The binder covers a largely hydrophobic surface on an archaeal DUF1858 domain-containing protein. Helices supply methionine, phenylalanine and alanine side chains, along with a few polar ones, and an adjoining loop presents histidine, cysteine, isoleucine and glycine. The binder itself is a helical minibinder of 86 residues.

Target sequence: MKTEKKNKNNITKEITFTELMKKHSNAANILFESGLHCIGCGMAMYETLEQGCMAHGMNMKQINELIKKLNKGK

Starting binder sequence: SNLSDEEFMRRVDRMFERHLPGGPPRMLRLYRKFFRFLRRNEGLSREEIFRNFRRRFGDELSEDELIVNFQMAIAMFRRFLEELRQ

Here is the predicted structure of the unmutated complex.
Amino acid sequence: MKTEKKNKNNITKEITFTELMKKHSNAANILFESGLHCIGCGMAMYETLEQGCMAHGMNMKQINELIKKLNKGK
Amino acid sequence: SNLSDEEFMRRVDRMFERHLPGGPPRMLRLYRKFFRFLRRNEGLSREEIFRNFRRRFGDELSEDELIVNFQMAIAMFRRFLEELRQ
């Protein structure tokens, strides 16, 4: 199904890093403040936020807190 | 800080060692170039810096890569500068 159901104002764990960085210029600052060090590990640009966070050892509580920060800071 | 270019890059290397152990050598070399670039572009607007960034690195990076790496490099550079201002 080719739905265009999207909420540009709500960041979810399914957003890709590429989409996040293109839409939210402050996102990188928030990611670094939360301890996510993506550049050294060669993060795939099309991984979702959840995938990248889990690859860096974050649990779901930490991921949800990060998402709240991202939505508050956009 | 009024560090020489050599001293500045040594501080950058120490920060990378602390925060990016085991990072891919290609990416570390690239981010050293980004930090040197950002230092040379201090004082410009974010839009002007990105325009210069695209001009400088556009042969090496796709447009999506330019955007993602610019945002990450800016964030790291600001954190690095904060650490230097202790």

All structures and effects on binding described here come from computation, not from measurement.

At the start, most contacts come from the binder's helix 4. Its V68, Q71 and M72 gather around target M21, its M72, A75 and M76 meet target F32, and its D64 forms a salt bridge with target K22. On the target's loop, H37 touches binder H19, while I39 touches binder L20, Y31, M72 and M76. Each step alters the parent sequence, meaning the best design so far, and is judged against it.

Step 1, M76N, is predicted to be strongly deleterious. The methionine in helix 4 lies against target F32 and I39, and with asparagine there the binder cannot be placed reliably. A short, polar amide is probably a poor partner for these two hydrophobic side chains.

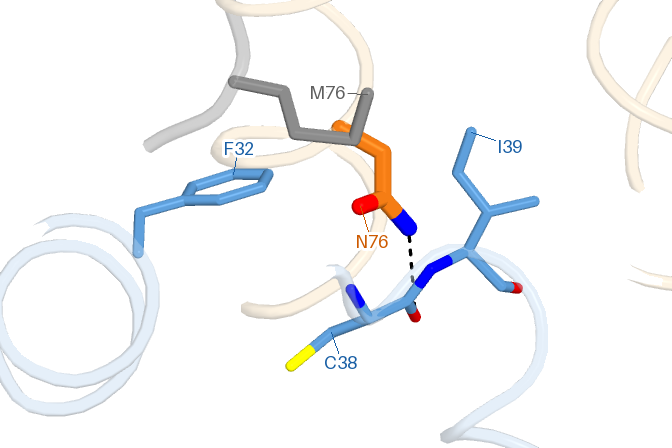
M76N beside target F32, C38 and I39, with the old side chain in gray, the new one in orange and target residues in blue. In every panel, a dashed line is a polar contact in that particular model; only those that persist from model to model count as bonds in the text.

In step 2, L20H+D64F+I67V+M76Q is predicted to destabilize the complex greatly. In the parent sequence, L20 and M76 touch target I39, while D64 and I67 engage target K22. The variant has no dependable pose. Phenylalanine cannot keep the salt bridge, and glutamine brings an amide to a nonpolar contact, but the blame cannot be divided among the changes.

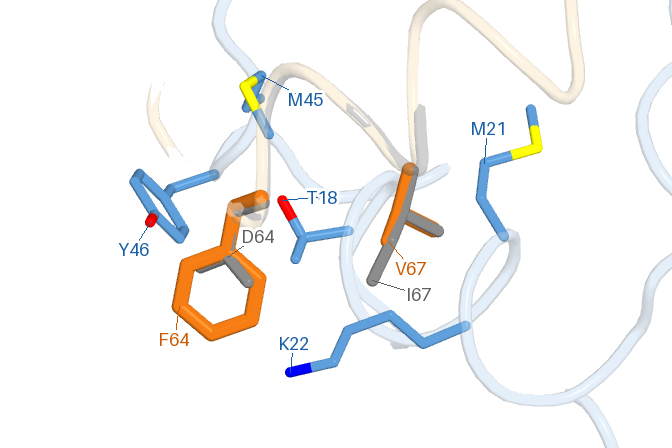
D64F and I67V, laid onto the parent's pose, near target T18, M21, K22 and M45.

Step 3 makes M76H, which is expected to hurt. The methionine's contacts with target F32 and I39 give way to an uncertain arrangement. In these surroundings, a rigid, polar ring may fit less readily than a flexible thioether.

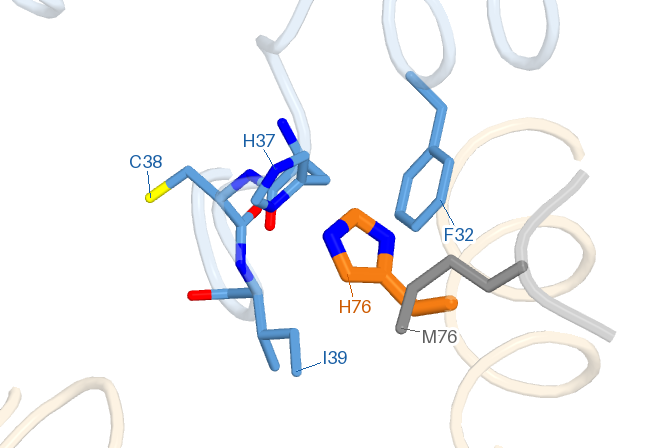
M76H with target F32, H37, C38 and I39.

With L20I+R46V+Q71H+A75G, step 4 is predicted to bind more weakly. Binder L20 had touched target I39, Q71 had lain against target M21 and S25, and A75 against target A28, N29 and F32; binder R46 had only grazed target S25. No clear pose emerges. Glycine removes a packing methyl group and tends to loosen helices, which is one possible cause among several.

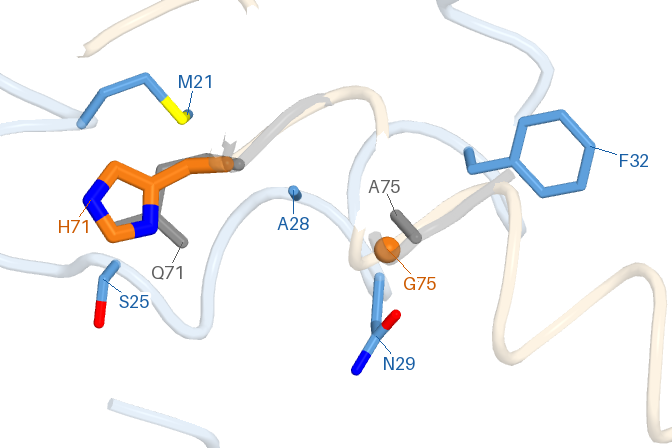
Q71H and A75G facing target M21, S25, A28, N29 and F32.

Step 5, L20W+M76L, is predicted to be neutral. Tryptophan in the binder's loop keeps the contact with target I39, and L76 meets target F32 and I39 as methionine did. These hydrophobic replacements seem tolerated, though the larger ring finds no new partner. The starting design remains the parent sequence.

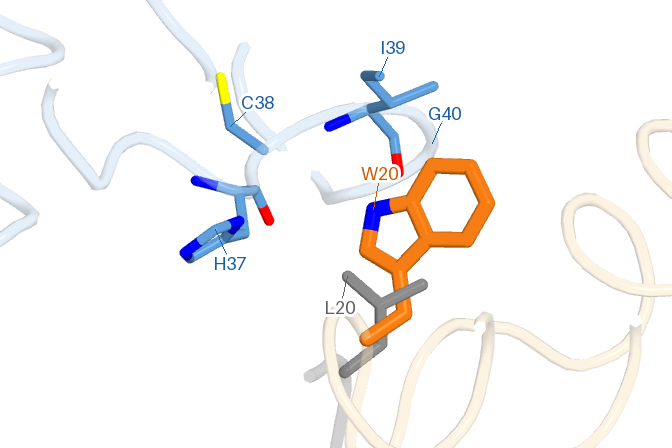
L20W next to target H37, C38, I39 and G40.

Step 6, H19Y+R79Q, is predicted to be beneficial. In helix 1, H19 touched only target H37, whereas tyrosine reaches target F32 as well and makes a backbone hydrogen bond to H37. In helix 4, Q79 rests against target F32, whose backbone the arginine had hydrogen bonded. Elsewhere, binder M27 gains target C38 and C41, and binder L20, Y31 and M76 leave target I39. Fuller coverage of the F32 ring may explain the gain, although neither change is tested alone. Both are carried forward.

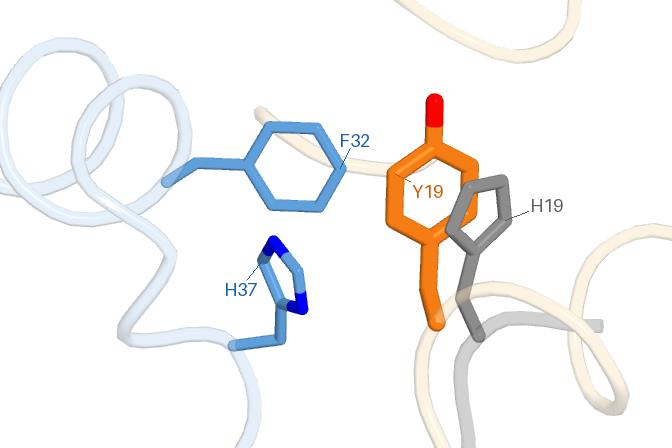
H19Y with target F32 and H37.

In step 7, I49A+M76N is expected to hurt badly. I49, in helix 3, has no lasting contact with the target, and M76 now leans on target F32. The variant's placement is unresolved. The result echoes step 1 and casts suspicion on asparagine, though shortening I49 could also weaken the binder's fold.

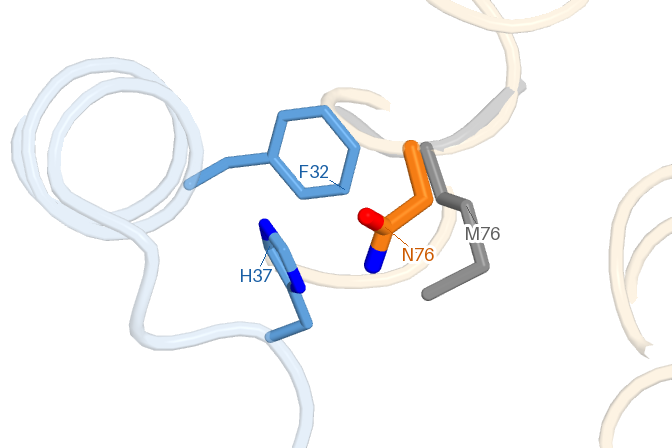
M76N, overlaid on the parent's pose, near target F32 and H37.

Y19Q+V68Q+N69S+R78N, in step 8, is predicted to bind far worse. The changes remove the aromatic ring at binder position 19 and put an amide where V68 nestles among target T18, M21, I39 and M45. They also replace N69, which hydrogen bonds to the backbone of target G40, and the peripheral R78. No trustworthy pose results, plausibly because several supports go at once.

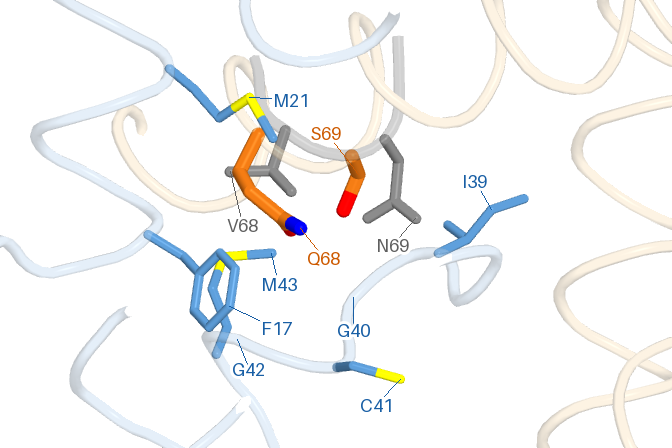
V68Q and N69S among target F17, M21, I39, G40 and M43.

Step 9, D5E+M76H, is predicted to be highly deleterious. Binder position 5 stays off the interface. H76 keeps target F32 and adds target I39, but the binder shifts, so that its Y19 loses target F32 and its M27 loses target C38 and C41. In this sequence, accommodating histidine appears to cost contacts elsewhere.

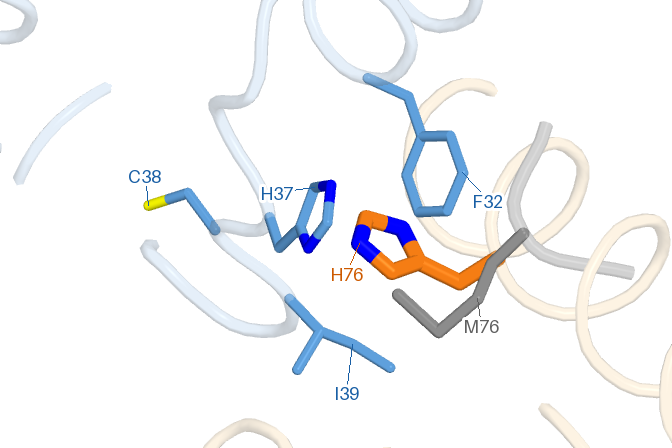
M76H alongside target F32, H37, C38 and I39.

Step 10 introduces Y19L+L20Y+R46N+E65F and is predicted to bind much more weakly. In the parent sequence, Y19 and L20 together cover target F32, H37 and C38, E65 lies against target M45, and R46 is marginal. The variant cannot be positioned with confidence. Swapping the aromatic and aliphatic neighbors may spoil their fit, but the other changes could matter too.

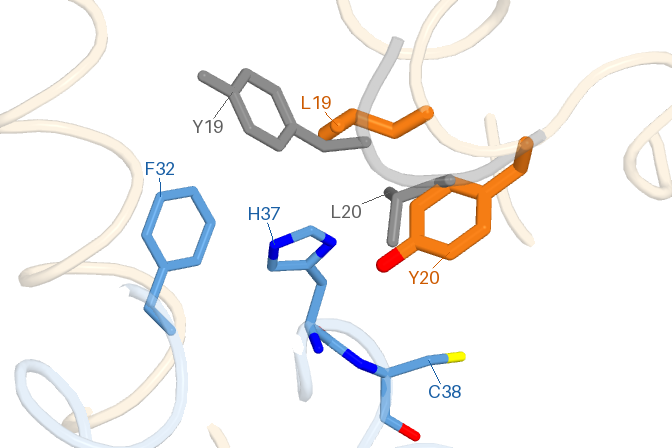
Y19L and L20Y, placed on the parent's pose, by target F32, H37 and C38.

For step 11, D64E+R78K is predicted to destabilize the complex severely. Binder D64 touches target T18 and pairs with target K22, while binder R78 only brushes target N29. Both charges are conserved, yet no reliable pose remains. Glutamate's extra methylene might upset the local geometry, but the contacts do not explain so large a loss.

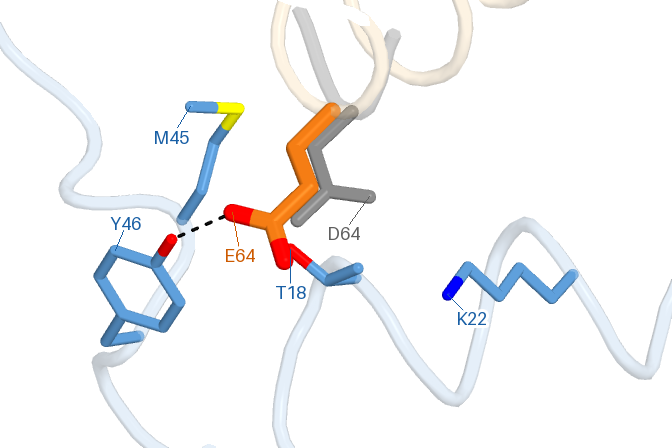
D64E near target T18, K22, M45 and Y46.

Step 12, V68N, is expected to hurt greatly. The valine in helix 4 sits among target T18, M21, I39 and M45, and the asparagine variant has no well-defined placement. The two side chains are similar in size, so polarity is the likely cause: burying an amide strips away water, which is costly unless new hydrogen bonds compensate.

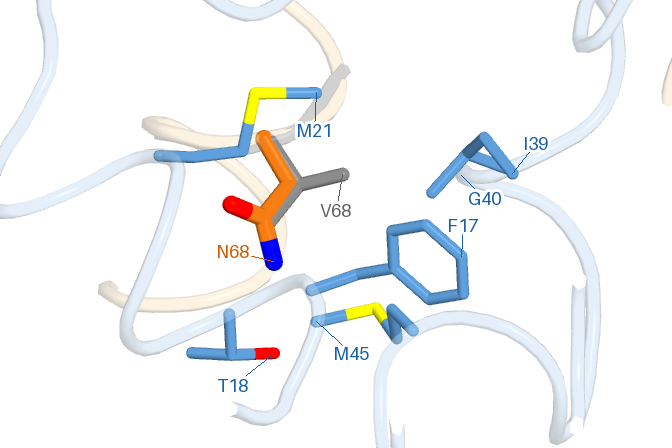
V68N, laid onto the parent's pose, amid target F17, T18, M21, I39 and M45.

In step 13, M27W+E65Y+Q71M+A75N is predicted to bind much worse. Before the changes, M27 in helix 2 lies on target C38 and C41, E65 on target M45, and A75 on target A28 and N29, while Q71 hydrogen bonds to the backbone of target M21. Afterward the pose is uncertain. Added bulk and the loss of the glutamine amide are both plausible causes.

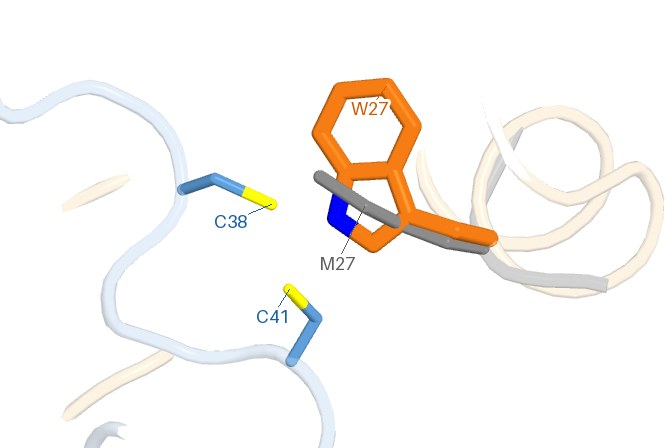
M27W, superimposed on the parent's pose, with target C38 and C41.

Y19V+D64Y+I67L+N69S, in step 14, is predicted to be strongly deleterious. The binder adopts a different pose. Its Y64 lies against target M43, A44 and M45, whereas aspartate had engaged target T18 and K22. Binder V19 loses target H37, L67 leaves the interface, and S69 touches target I39 in place of the hydrogen bond to target G40. The new contacts apparently do not repay those lost.

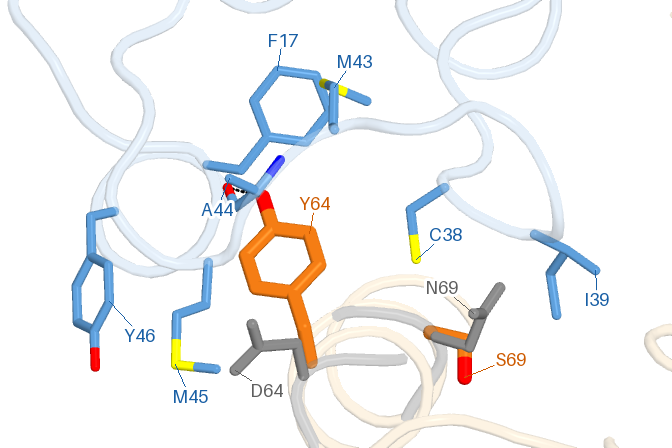
D64Y and N69S, with the old binder laid onto the new pose, near target I39, M43, A44 and M45.

Step 15 makes M15W+Y19T+L20S+A75L and is predicted to bind far more weakly. L75 keeps target A28 and N29 and adds target F32, but T19 scarcely reaches target H37, and W15 makes no steady contact. The pose shifts, with S20 on target I39 and binder M27 losing both target C38 and C41. Shrinking positions 19 and 20 may outweigh anything the larger residue at 75 adds.

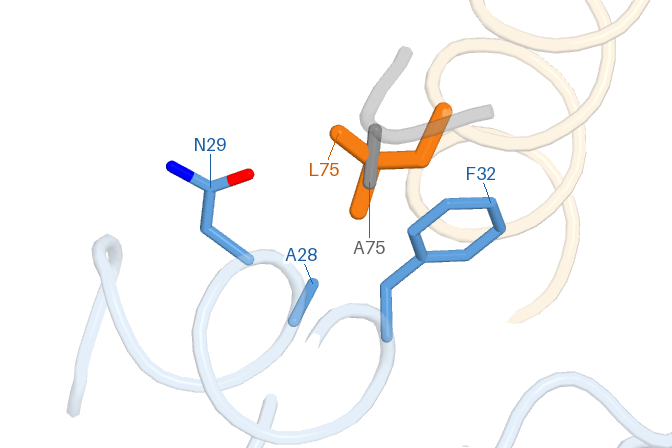
A75L against target A28, N29 and F32.

In step 16, M27Y+E65W+A75E+M76L is predicted to destabilize the complex greatly. Large rings replace the side chains touching target C38, C41 and M45, and a charge replaces the methyl beside target A28 and N29. No convincing pose is found. Since L76 was tolerated in step 5, the other changes are likelier causes, although the parent sequence then was different.

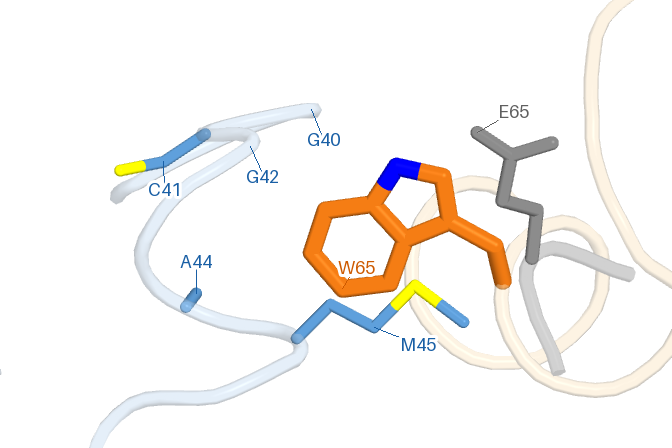
E65W beside target G40, C41, A44 and M45.

Step 17, I49M, is expected to help. Neither isoleucine nor methionine at this helix 3 position makes a persistent contact with the target, so the contacts do not explain the gain. An adjustment of the binder's own packing is possible. M49 joins the parent sequence.

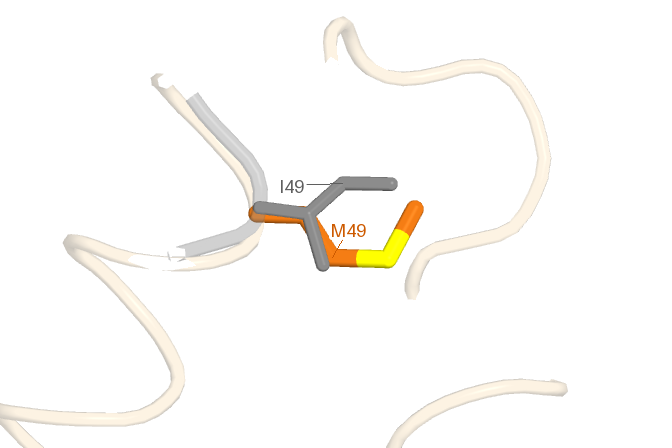
I49M, with no target residue close enough to be drawn.

With Y31A+E82R, step 18 is predicted to bind worse. In helix 2, A31 touches target I39, which the tyrosine was no longer doing, and binder L20 and F34 also gain that contact. However, binder V68 loses target I39, N69 loses its packing on target G40, and M72 loses target H37. Binder position 82 stays out of contact. Helix 2 may be gaining its hold at the expense of helix 4.

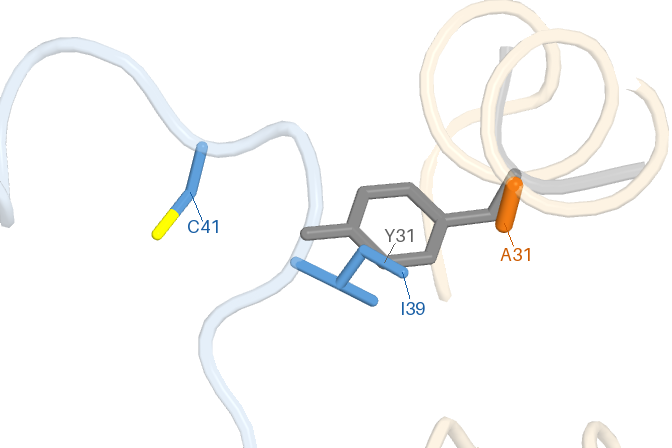
Y31A near target I39 and C41.

Step 19, V12A+G23A+Y31A+M76H, is predicted to bind more tightly. Where M76 touched only target F32, H76 meets target F32, H37, C38 and I39 and hydrogen bonds to the backbone of C38. Binder A31 and M27 gain target I39, and binder M27 and L30 gain target G40. The binder gives up Y19's backbone hydrogen bond and D64's salt bridge, and its positions 12 and 23 make no steady contact before or after.

Y31A and M76H each appeared earlier in variants predicted to bind worse. Perhaps removing the tyrosine lets the target's loop settle against helix 2, where histidine can reach its backbone. That is an inference, and V12A and G23A may also contribute. All four changes are kept.

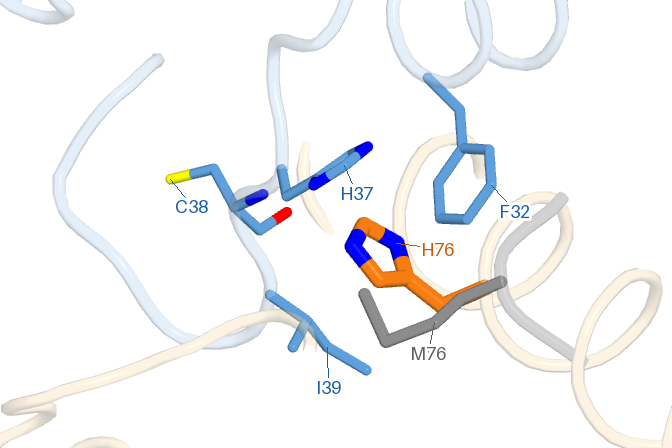
M76H among target F32, H37, C38 and I39.

The best design overall is the product of step 19. It carries V12A+H19Y+G23A+Y31A+I49M+M76H+R79Q, has a confidently modelled interface, and is predicted to bind far better than the starting design.

Final binder sequence: SNLSDEEFMRRADRMFERYLPGAPPRMLRLARKFFRFLRRNEGLSREEMFRNFRRRFGDELSEDELIVNFQMAIAHFRQFLEELRQ

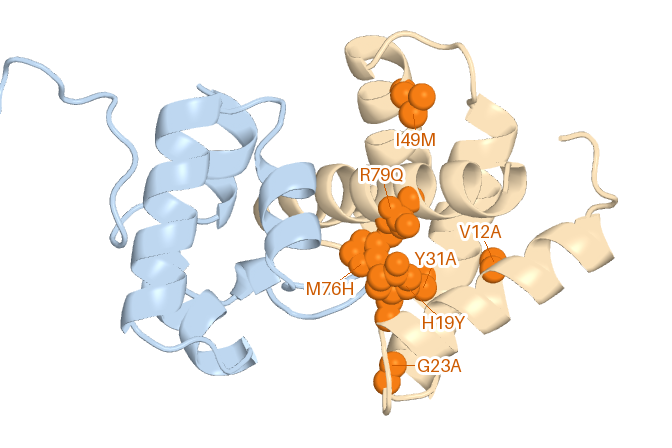
The whole final complex, with the target in pale blue, the binder in pale orange and side chains that differ from the start as orange spheres.

The predictions favor a binder that lays a hydrophobic face of helix 4 on the target's helices. Binder V68 meets target F17, M21, M43 and A44, binder M72 meets target M21, A28, L31 and M43, and the small A75 fits against target A28 and N29. The case for a nonpolar residue at 68 rests on a single change, whereas position 75 varies only alongside others and 72 is untested. Around target F32 and H37, the favored pair is an aromatic Y19 with Q79. Away from the interface, methionine is preferred to isoleucine at binder position 49.

The predictions also favor surrounding target I39 with nonpolar side chains, here binder L20, M27, A31, F34 and F35. Binder position 76 depends on its context: methionine, or leucine in one variant, serves while Y31 is present, and histidine that bonds to the target's backbone is favored only in the company of alanines at 12, 23 and 31. The predictions argue against asparagine at 68 or 76 and, less certainly because the changes came in groups, against losing the ring at 19, placing bulky aromatics at 27 or 65, and replacing D64 or A75.